# Fitting a minibinder to a Bacillaceae nucleotidyltransferase domain

The site on this nucleotidyltransferase domain-containing protein from Bacillaceae poses a problem of mixed chemistry. Phenylalanines and isoleucines lie among lysines and acidic residues, beside strands that offer backbone hydrogen bonds. A binder has to cover the greasy surface while giving partners to the polar groups around it.

Target sequence: MIIELDSLIIFLQKNVRKIKEIIVPYSNLEIYLFGSILKKHSPNDIDLLVIYDDPSLIDEMIVFKRQLEKKFNEFFFIKLHISMATKFEIDEINFLKKINYYLKIEL

Starting 69-residue minibinder: MSAAEEAEEEFEKIMEETDGDREEAKRKVKELREEKGVDDPRLKDMTDGFGLPRFLEIVLFRMFRILRQ

Predicted complex (target, then binder):
Amino acid sequence: MIIELDSLIIFLQKNVRKIKEIIVPYSNLEIYLFGSILKKHSPNDIDLLVIYDDPSLIDEMIVFKRQLEKKFNEFFFIKLHISMATKFEIDEINFLKKINYYLKIEL
Amino acid sequence: MSAAEEAEEEFEKIMEETDGDREEAKRKVKELREEKGVDDPRLKDMTDGFGLPRFLEIVLFRMFRILRQ
Repeated sequence: MIIELDSLIIFLQKNVRKIKEIIVPYSNLEIYLFGSILKKHSPNDIDLLVIYDDPSLIDEMIVFKRQLEKKFNEFFFIKLHISMATKFEIDEINFLKKINYYLKIEL
Repeated sequence: MSAAEEAEEEFEKIMEETDGDREEAKRKVKELREEKGVDDPRLKDMTDGFGLPRFLEIVLFRMFRILRQ
């Protein structure tokens, strides 16, 4: 399946902003695309990293993830893998350094 | 050994044992969580979100941080 990256970016910007406002309005979120979507015309799945700042918000972030997956599945027929972590966790294990290619989606 | 170092070591072990198979790696993490006696429901829910093998390291980091408390 071919997916247009620009269309995916626009979808994510719109829906992340909307869902964030409802579920975690006071949290700062960073989102990144990584994995095969950045390397291939026909990726098997889409890898998204969502970074939040307050670990006490994990239950809200689970709701955020489920809502974003639900909305994504209305428009796309490819698997979306959403991985969530706090900024502290990402920094402590140097996660962004360990992945080869990523694209930050400006919110 | 720090929680981050334990997470890296266990990540490498699991990836070698499973030859990078995501579903087998998820099962191994579940087995390890059960073996270590970590009963955090948030860890259960997060195992469904493995995007790349490297994200397993974050899940493992959380587990070892809990064990060190």

All structures and binding effects described here are computed, not measured.

At the start, the binder's helix 4 supplies most of the contacts, lying against the target's Phe88, Ile93 and Phe95. The loop before it reaches the target's Phe34 and Ser83, and the binder's Glu8 forms a salt bridge with target Lys98. Each mutant is compared with the working design, the best one so far, and mutations always refer to the binder.

## Helix 4 and the loop before it

The first mutant combines E57D and I58V. The binder's Glu57 rests on target Ile93 and Lys98, forming a salt bridge with the lysine, while its Ile58 contacts target Ala85, Ile93 and Phe95. On a quick pass, the pair seems to hurt predicted binding badly, and no reliable complex emerges. Each side chain loses a carbon and may fall short of its partners, though their effects cannot be separated.

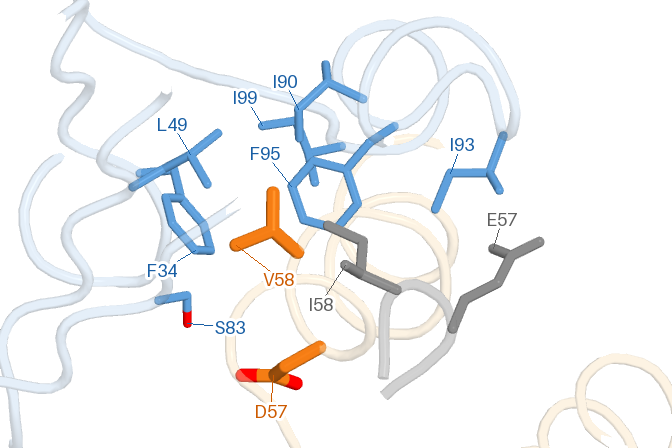
E57D and I58V laid onto the earlier pose near target Ile93 and Phe95, with old side chains gray, new ones orange and target residues blue. Throughout, dashed lines are the polar contacts of just the one model drawn; a bond that most other predictions lack is treated as absent in the text.

Next come D48E and F55Y. The binder's Asp48 only grazes target Lys65, whereas Phe55 sits against target Ser83 and Phe95. Together they are a large predicted loss, with no dependable placement of the binder. The added hydroxyl may fit poorly in the ring's niche, but the longer acid could also be responsible.

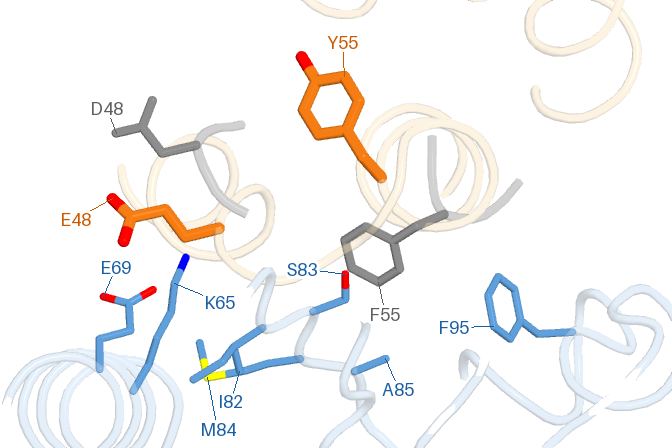
D48E and F55Y laid onto the earlier pose, with target Lys65, Ser83 and Phe95.

F55E swaps that same ring, the partner of target Ser83 and Phe95, for an acid. In this mutant, modelled recognition of the target is much poorer, and the binding mode is uncertain. A carboxylate is costly to take out of water and probably cannot replace the aromatic packing.

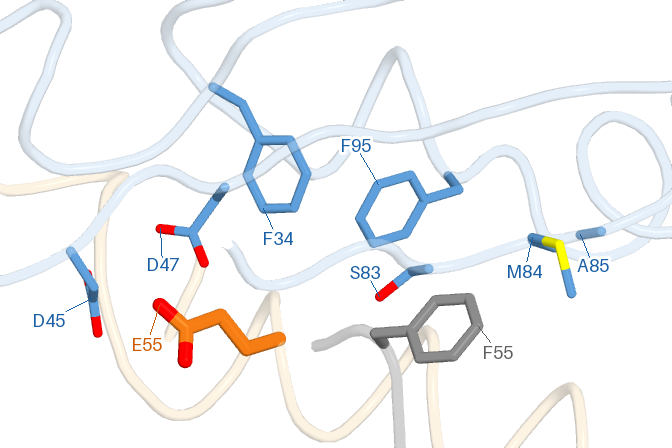
F55E among target Phe34, Asp47, Ser83 and Phe95.

F50Y adds a hydroxyl to a loop residue that merely brushes target His81. The computed result suggests serious harm to binding, with no credible docked arrangement. So faint an original contact does not explain the loss.

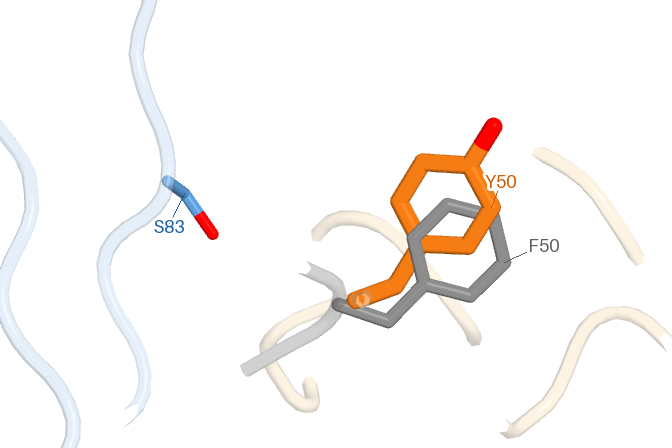
F50Y beside target Ser83.

R54F replaces an arginine that lies against target Phe95 and Lys98, close to the lysine's like charge. It is a large loss for predicted binding and leaves the complex unresolved. Removing a possible repulsion is evidently not enough; a rigid ring may be unable to follow the path of arginine's flexible chain.

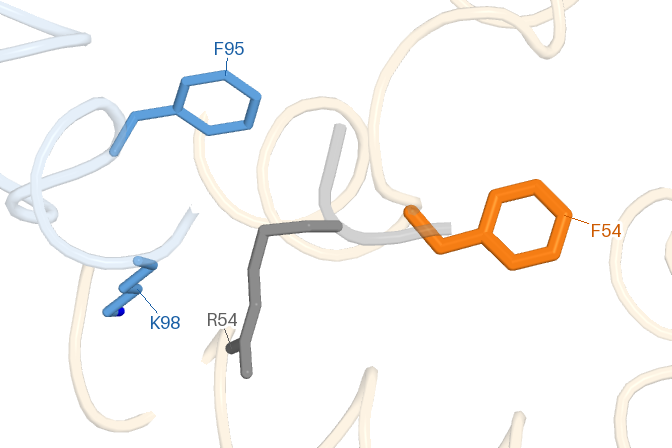
R54F laid onto the earlier pose, next to target Phe95 and Lys98.

F55D puts a shorter acid in place of the ring that touches target Ser83 and Phe95. Recognition is predicted to be far poorer, again without a trustworthy structure. Like glutamate, aspartate probably leaves hydrophobic surface uncovered and brings charge near target Asp47.

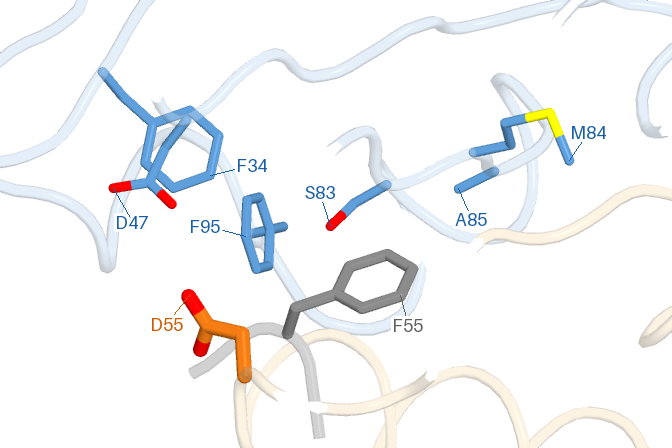
F55D laid onto the earlier pose, with target Phe34, Asp47 and Phe95.

R54K and I58N alter the binder's two other contacts with target Phe95; Arg54 also touches target Lys98, and Ile58 touches target Ala85 and Ile93. The pair appears to hurt modelled binding severely, and no convincing complex forms. An amide on a greasy patch is a plausible cause, although lysine's share is unknown. The starting sequence remains the working design.

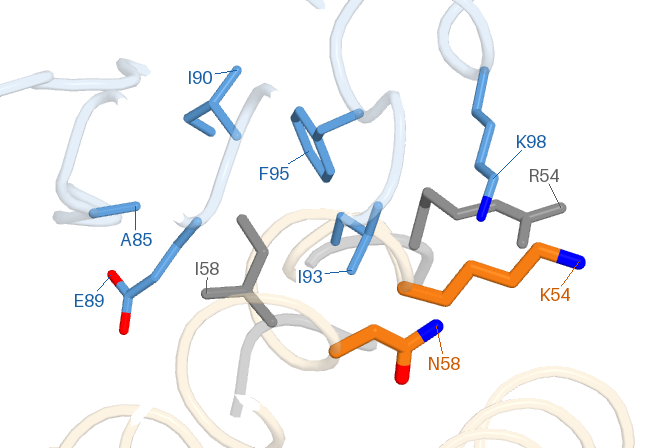
R54K and I58N laid onto the earlier pose, near target Ala85, Ile93, Phe95 and Lys98.

## Helix 3 and the adjoining loop

D45E lengthens a helix 3 side chain that has no consistent contact with the target. It is a large gain for predicted binding and becomes the working design. Glu45 itself only skims target Ile62, Lys65 and Arg66. Elsewhere, the binder's Gly49 and Gly51 gain backbone hydrogen bonds to target His81 and Asp47, and its Ala4 meets target Ile93, which its Ile58 no longer touches.

An acid near two basic residues is chemically reasonable, but such light contact hardly accounts for the size of the gain. The scattered changes suggest that the whole binder seats a little differently.

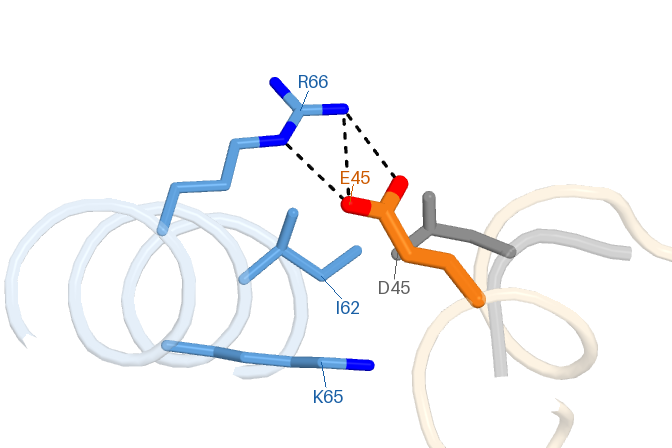
D45E facing target Ile62, Lys65 and Arg66.

The next mutant pairs E45N with L52E. Glu45 has only those glancing contacts, and the binder's Leu52 now lies on target Phe34 and Asp47. Modelled recognition is better, and both mutations enter the working design.

Asn45 packs against target Ile62 and makes a backbone hydrogen bond with target Lys65. Glu52 makes one with target Asp47 and reaches target Ile99. The binder's Asp48 gains a salt bridge to target Lys65, though it also nears the like-charged target Glu69, and the binder's Ile58 regains target Ile93. Neither mutation can be credited alone, but position 45 apparently does not need a negative charge.

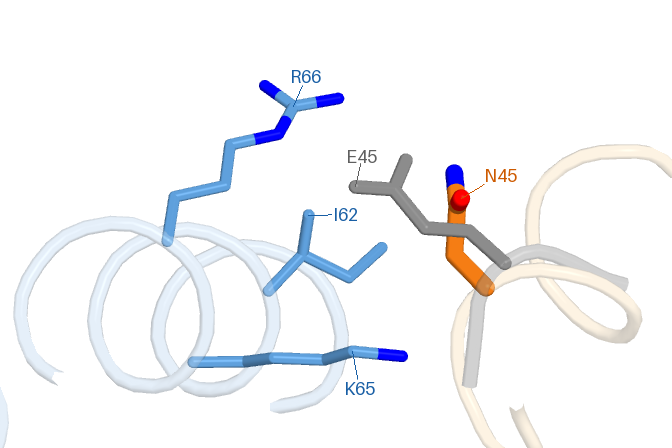
E45N with target Ile62, Lys65 and Arg66.

M46Q and E52N follow. The binder's Met46 nestles against target Tyr52, Ile58 and Met84 and shares a backbone-to-backbone hydrogen bond with Met84, while Glu52 contacts target Asp47 and Ile99. At first look, the pair seems very damaging to predicted binding, with no well-defined complex. A polar amide probably suits methionine's hydrophobic surroundings poorly, but this mutant cannot distinguish the two changes.

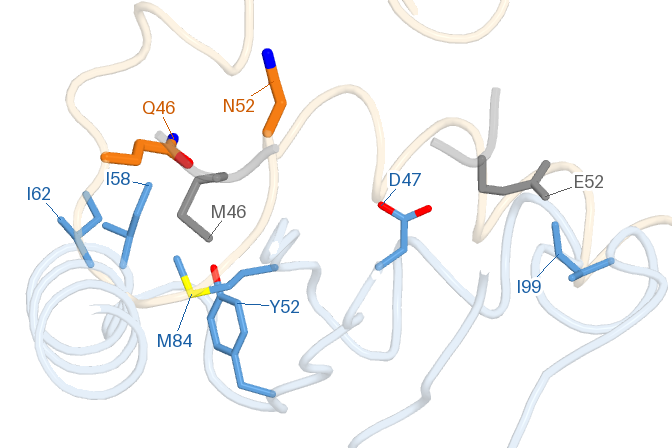
M46Q and E52N laid onto the earlier pose, with target Asp47, Tyr52, Ile58, Met84 and Ile99.

## The central strands and their binder partners

F55E returns on the current working design, where Phe55 touches target Phe34, Asp47, Leu49, Ser83 and Phe95. It is a loss for computed binding, though this time the complex can be modelled. Glu55 keeps contact with both target phenylalanines and hydrogen-bonds to Ser83, but loses Leu49. It and the binder's Glu52 both sit near target Asp47. The new hydrogen bond probably cannot pay for reduced packing and three clustered acids.

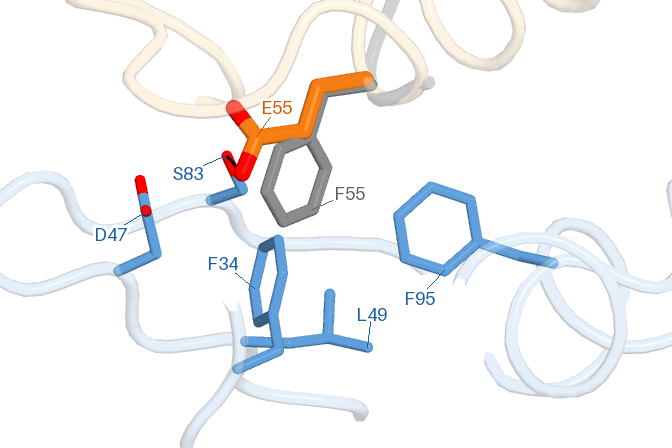
F55E surrounded by target Phe34, Asp47, Leu49, Ser83 and Phe95.

M46Q alone replaces the methionine lying on target Tyr52, Ile58 and Met84. Predicted recognition is much poorer, and the binder finds no reliable position. This mutation is therefore enough to produce a loss like the one seen with E52N alongside it. Glutamine is about as long as methionine, so polarity is the likelier problem.

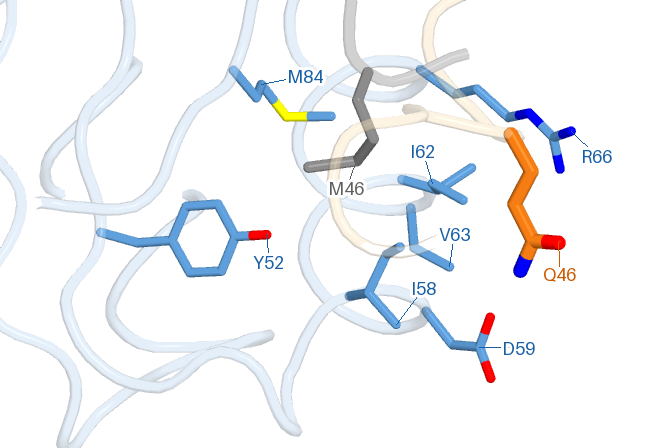
M46Q laid onto the earlier pose, near target Tyr52, Ile58, Ile62 and Met84.

G49E is then combined with F55E. The binder's Gly49 makes a backbone hydrogen bond to target His81, and Phe55 occupies its niche between target Phe34 and Phe95. The combination looks very harmful to predicted binding and yields no dependable structure. Since F55E alone is milder on this design, the lost glycine probably adds a cost of its own.

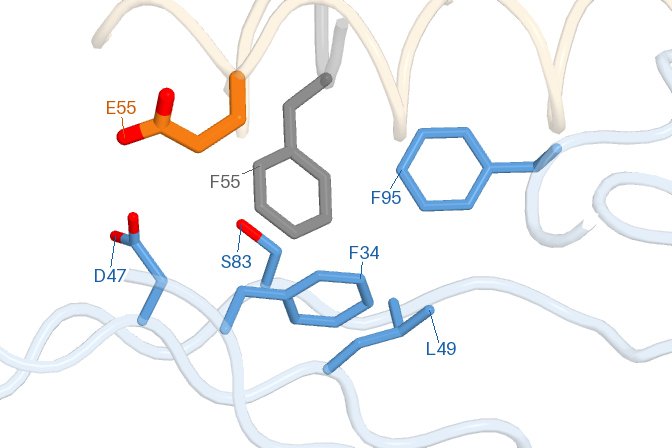
F55E in the double mutant, laid onto the earlier pose among target Phe34, Asp47 and Phe95.

Another mutant joins F55E to I66L, changing the ring in that niche and a binder isoleucine with no persistent target contact. The pair is a predicted loss. Glu55 touches target Phe34 and hydrogen-bonds to Ser83, but is close to Asp47 and misses Leu49 and Phe95. Leu66 stays clear of the target, and the result resembles F55E alone, so the acid is the likely cause.

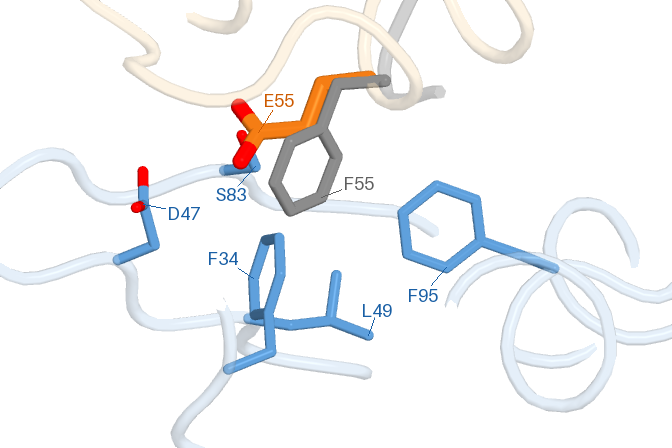
F55E in the mutant that also carries I66L, with target Phe34, Asp47, Ser83 and Phe95.

## Along helix 4 and beyond the contact face

E57I removes the binder glutamate that rests on target Ile93 and pairs with target Lys98. Recognition is expected to be poorer. Ile57 still touches Ile93 but cannot form the salt bridge. The binder's Asp48 also loses its bridge to target Lys65, and its Arg54 and Phe61 slip off target Phe95 and Phe88, respectively. A new backbone hydrogen bond from Asp48 to target Ile82 does not appear to compensate. The acid's pairing with Lys98 may help hold helix 4 in place.

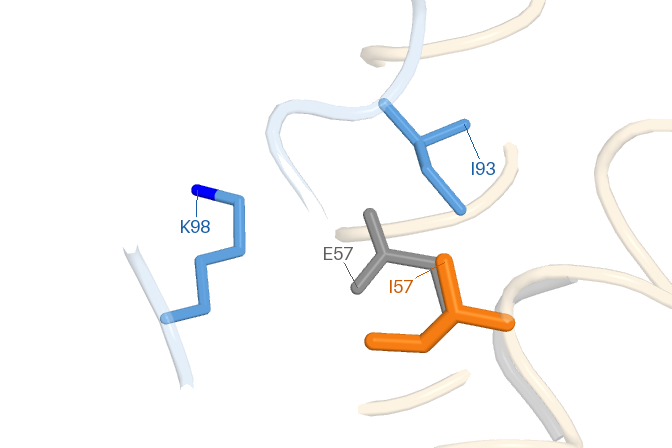
E57I beside target Ile93 and Lys98.

F55E is next paired with V59I. Phe55 packs among target Phe34, Leu49 and Phe95, whereas the binder's Val59 has no regular target partner. The computed effect is a severe weakening of binding. Glu55 keeps Ser83, lies near Asp47 and touches neither target phenylalanine. The binder's Met46 also loses its packing on target Tyr52 and Ile58 and its hydrogen bond with Met84. Ile59 makes no steady target contact, so its extra bulk may compound the acid's damage by shifting the binder's helices.

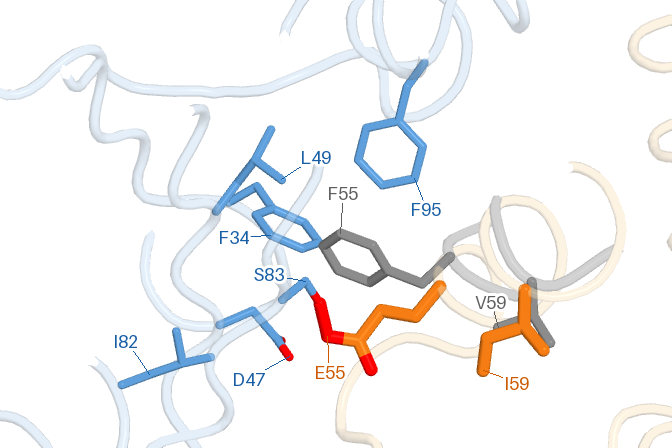
F55E and V59I, with target Phe34, Asp47, Ser83 and Phe95.

G49E on its own gives a side chain to the glycine whose backbone bonds to target His81. It is a large loss for modelled binding, with no credible complex. Glycine allows tight approaches and backbone angles that other residues resist, and this loop may need either. The added charge could also contribute.

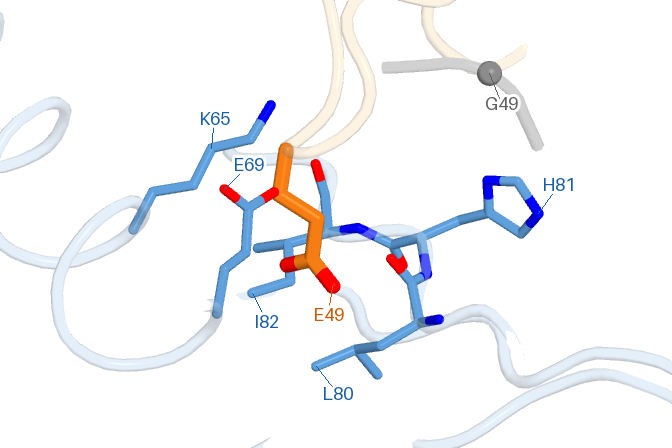
G49E laid onto the earlier pose, near target Lys65, Glu69, His81 and Ile82.

F11Y changes a helix 1 residue that has no lasting contact with the target. Predicted recognition is poorer. Tyr11 also stays away from the target, and a few packing contacts appear elsewhere, but the binder's Asn45 and Asp48 lose their bonds to target Lys65, and its Met46 loses the hydrogen bond with target Met84. The hydroxyl may disturb the binder's internal packing and so displace helix 3.

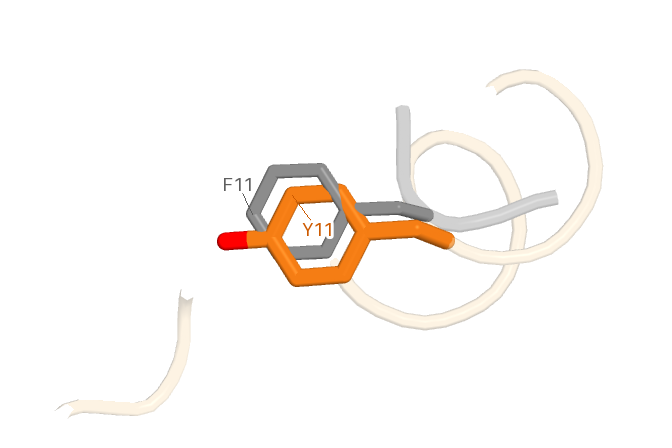
F11Y, with no target residue close enough to be drawn.

R62I replaces a binder arginine that hydrogen-bonds to the backbone of target Met84 and both packs and forms a salt bridge with target Glu89. It seems to hurt predicted binding greatly, leaving the docking uncertain. A short hydrocarbon can supply neither polar bond, which is the likely reason.

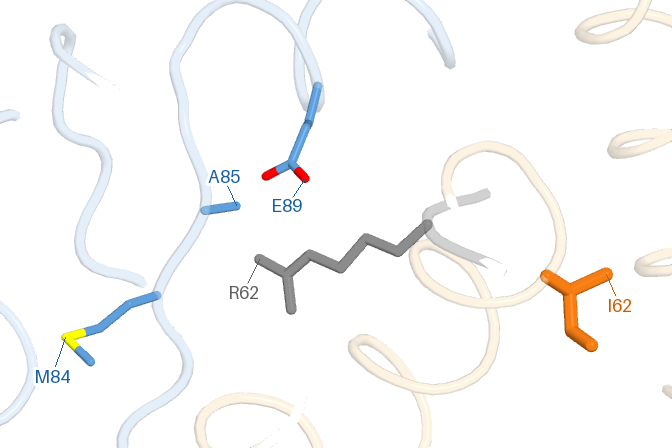
R62I laid onto the earlier pose, with target Met84, Ala85 and Glu89.

## The whole interface

The best design is the one produced by E45N and L52E, which differs from the start by D45N and L52E. It is predicted to bind far better than the starting minibinder, and its interface is modelled with confidence.

Final sequence: MSAAEEAEEEFEKIMEETDGDREEAKRKVKELREEKGVDDPRLKNMTDGFGEPRFLEIVLFRMFRILRQ

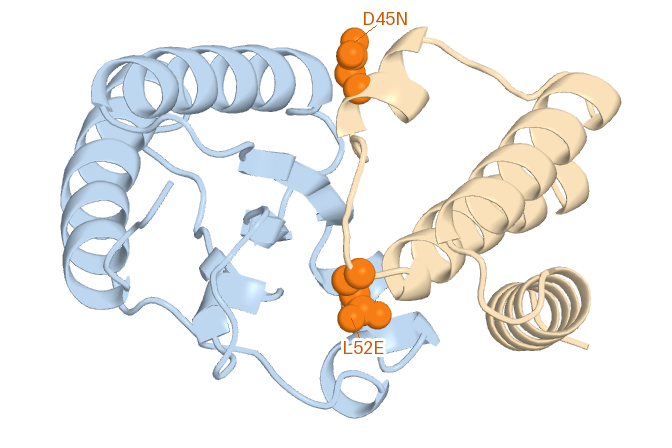
The final complex, with the target pale blue, the binder pale orange and the side chains that differ from the start as orange spheres.

The predictions favor hydrophobic anchors in the binder: Phe55 between target Phe34, Leu49 and Phe95, and Met46 against target Tyr52, Ile58 and Met84. The binder's Ile58 and Phe61 cover the patch around target Ile93, although Ile58 is changed only in double mutants and Phe61 is untested.

Around these anchors, the models favor long charged side chains with matching partners: Arg62 for target Glu89 and the Met84 backbone, and Glu57 for target Lys98. Arg54 is preferred to an aromatic ring despite its nearby like charge. Helix 3 and the loop do best with Asn45 and Glu52 together, with Asp48 paired to target Lys65 and glycine kept at position 49.

The predictions argue against acids at binder position 55, a polar amide at 46 and hydrocarbons in place of the salt bridges at 57 and 62. They also favor keeping the binder's Phe11 and Phe50, where one added hydroxyl is unfavorable even though neither ring makes much contact with the target.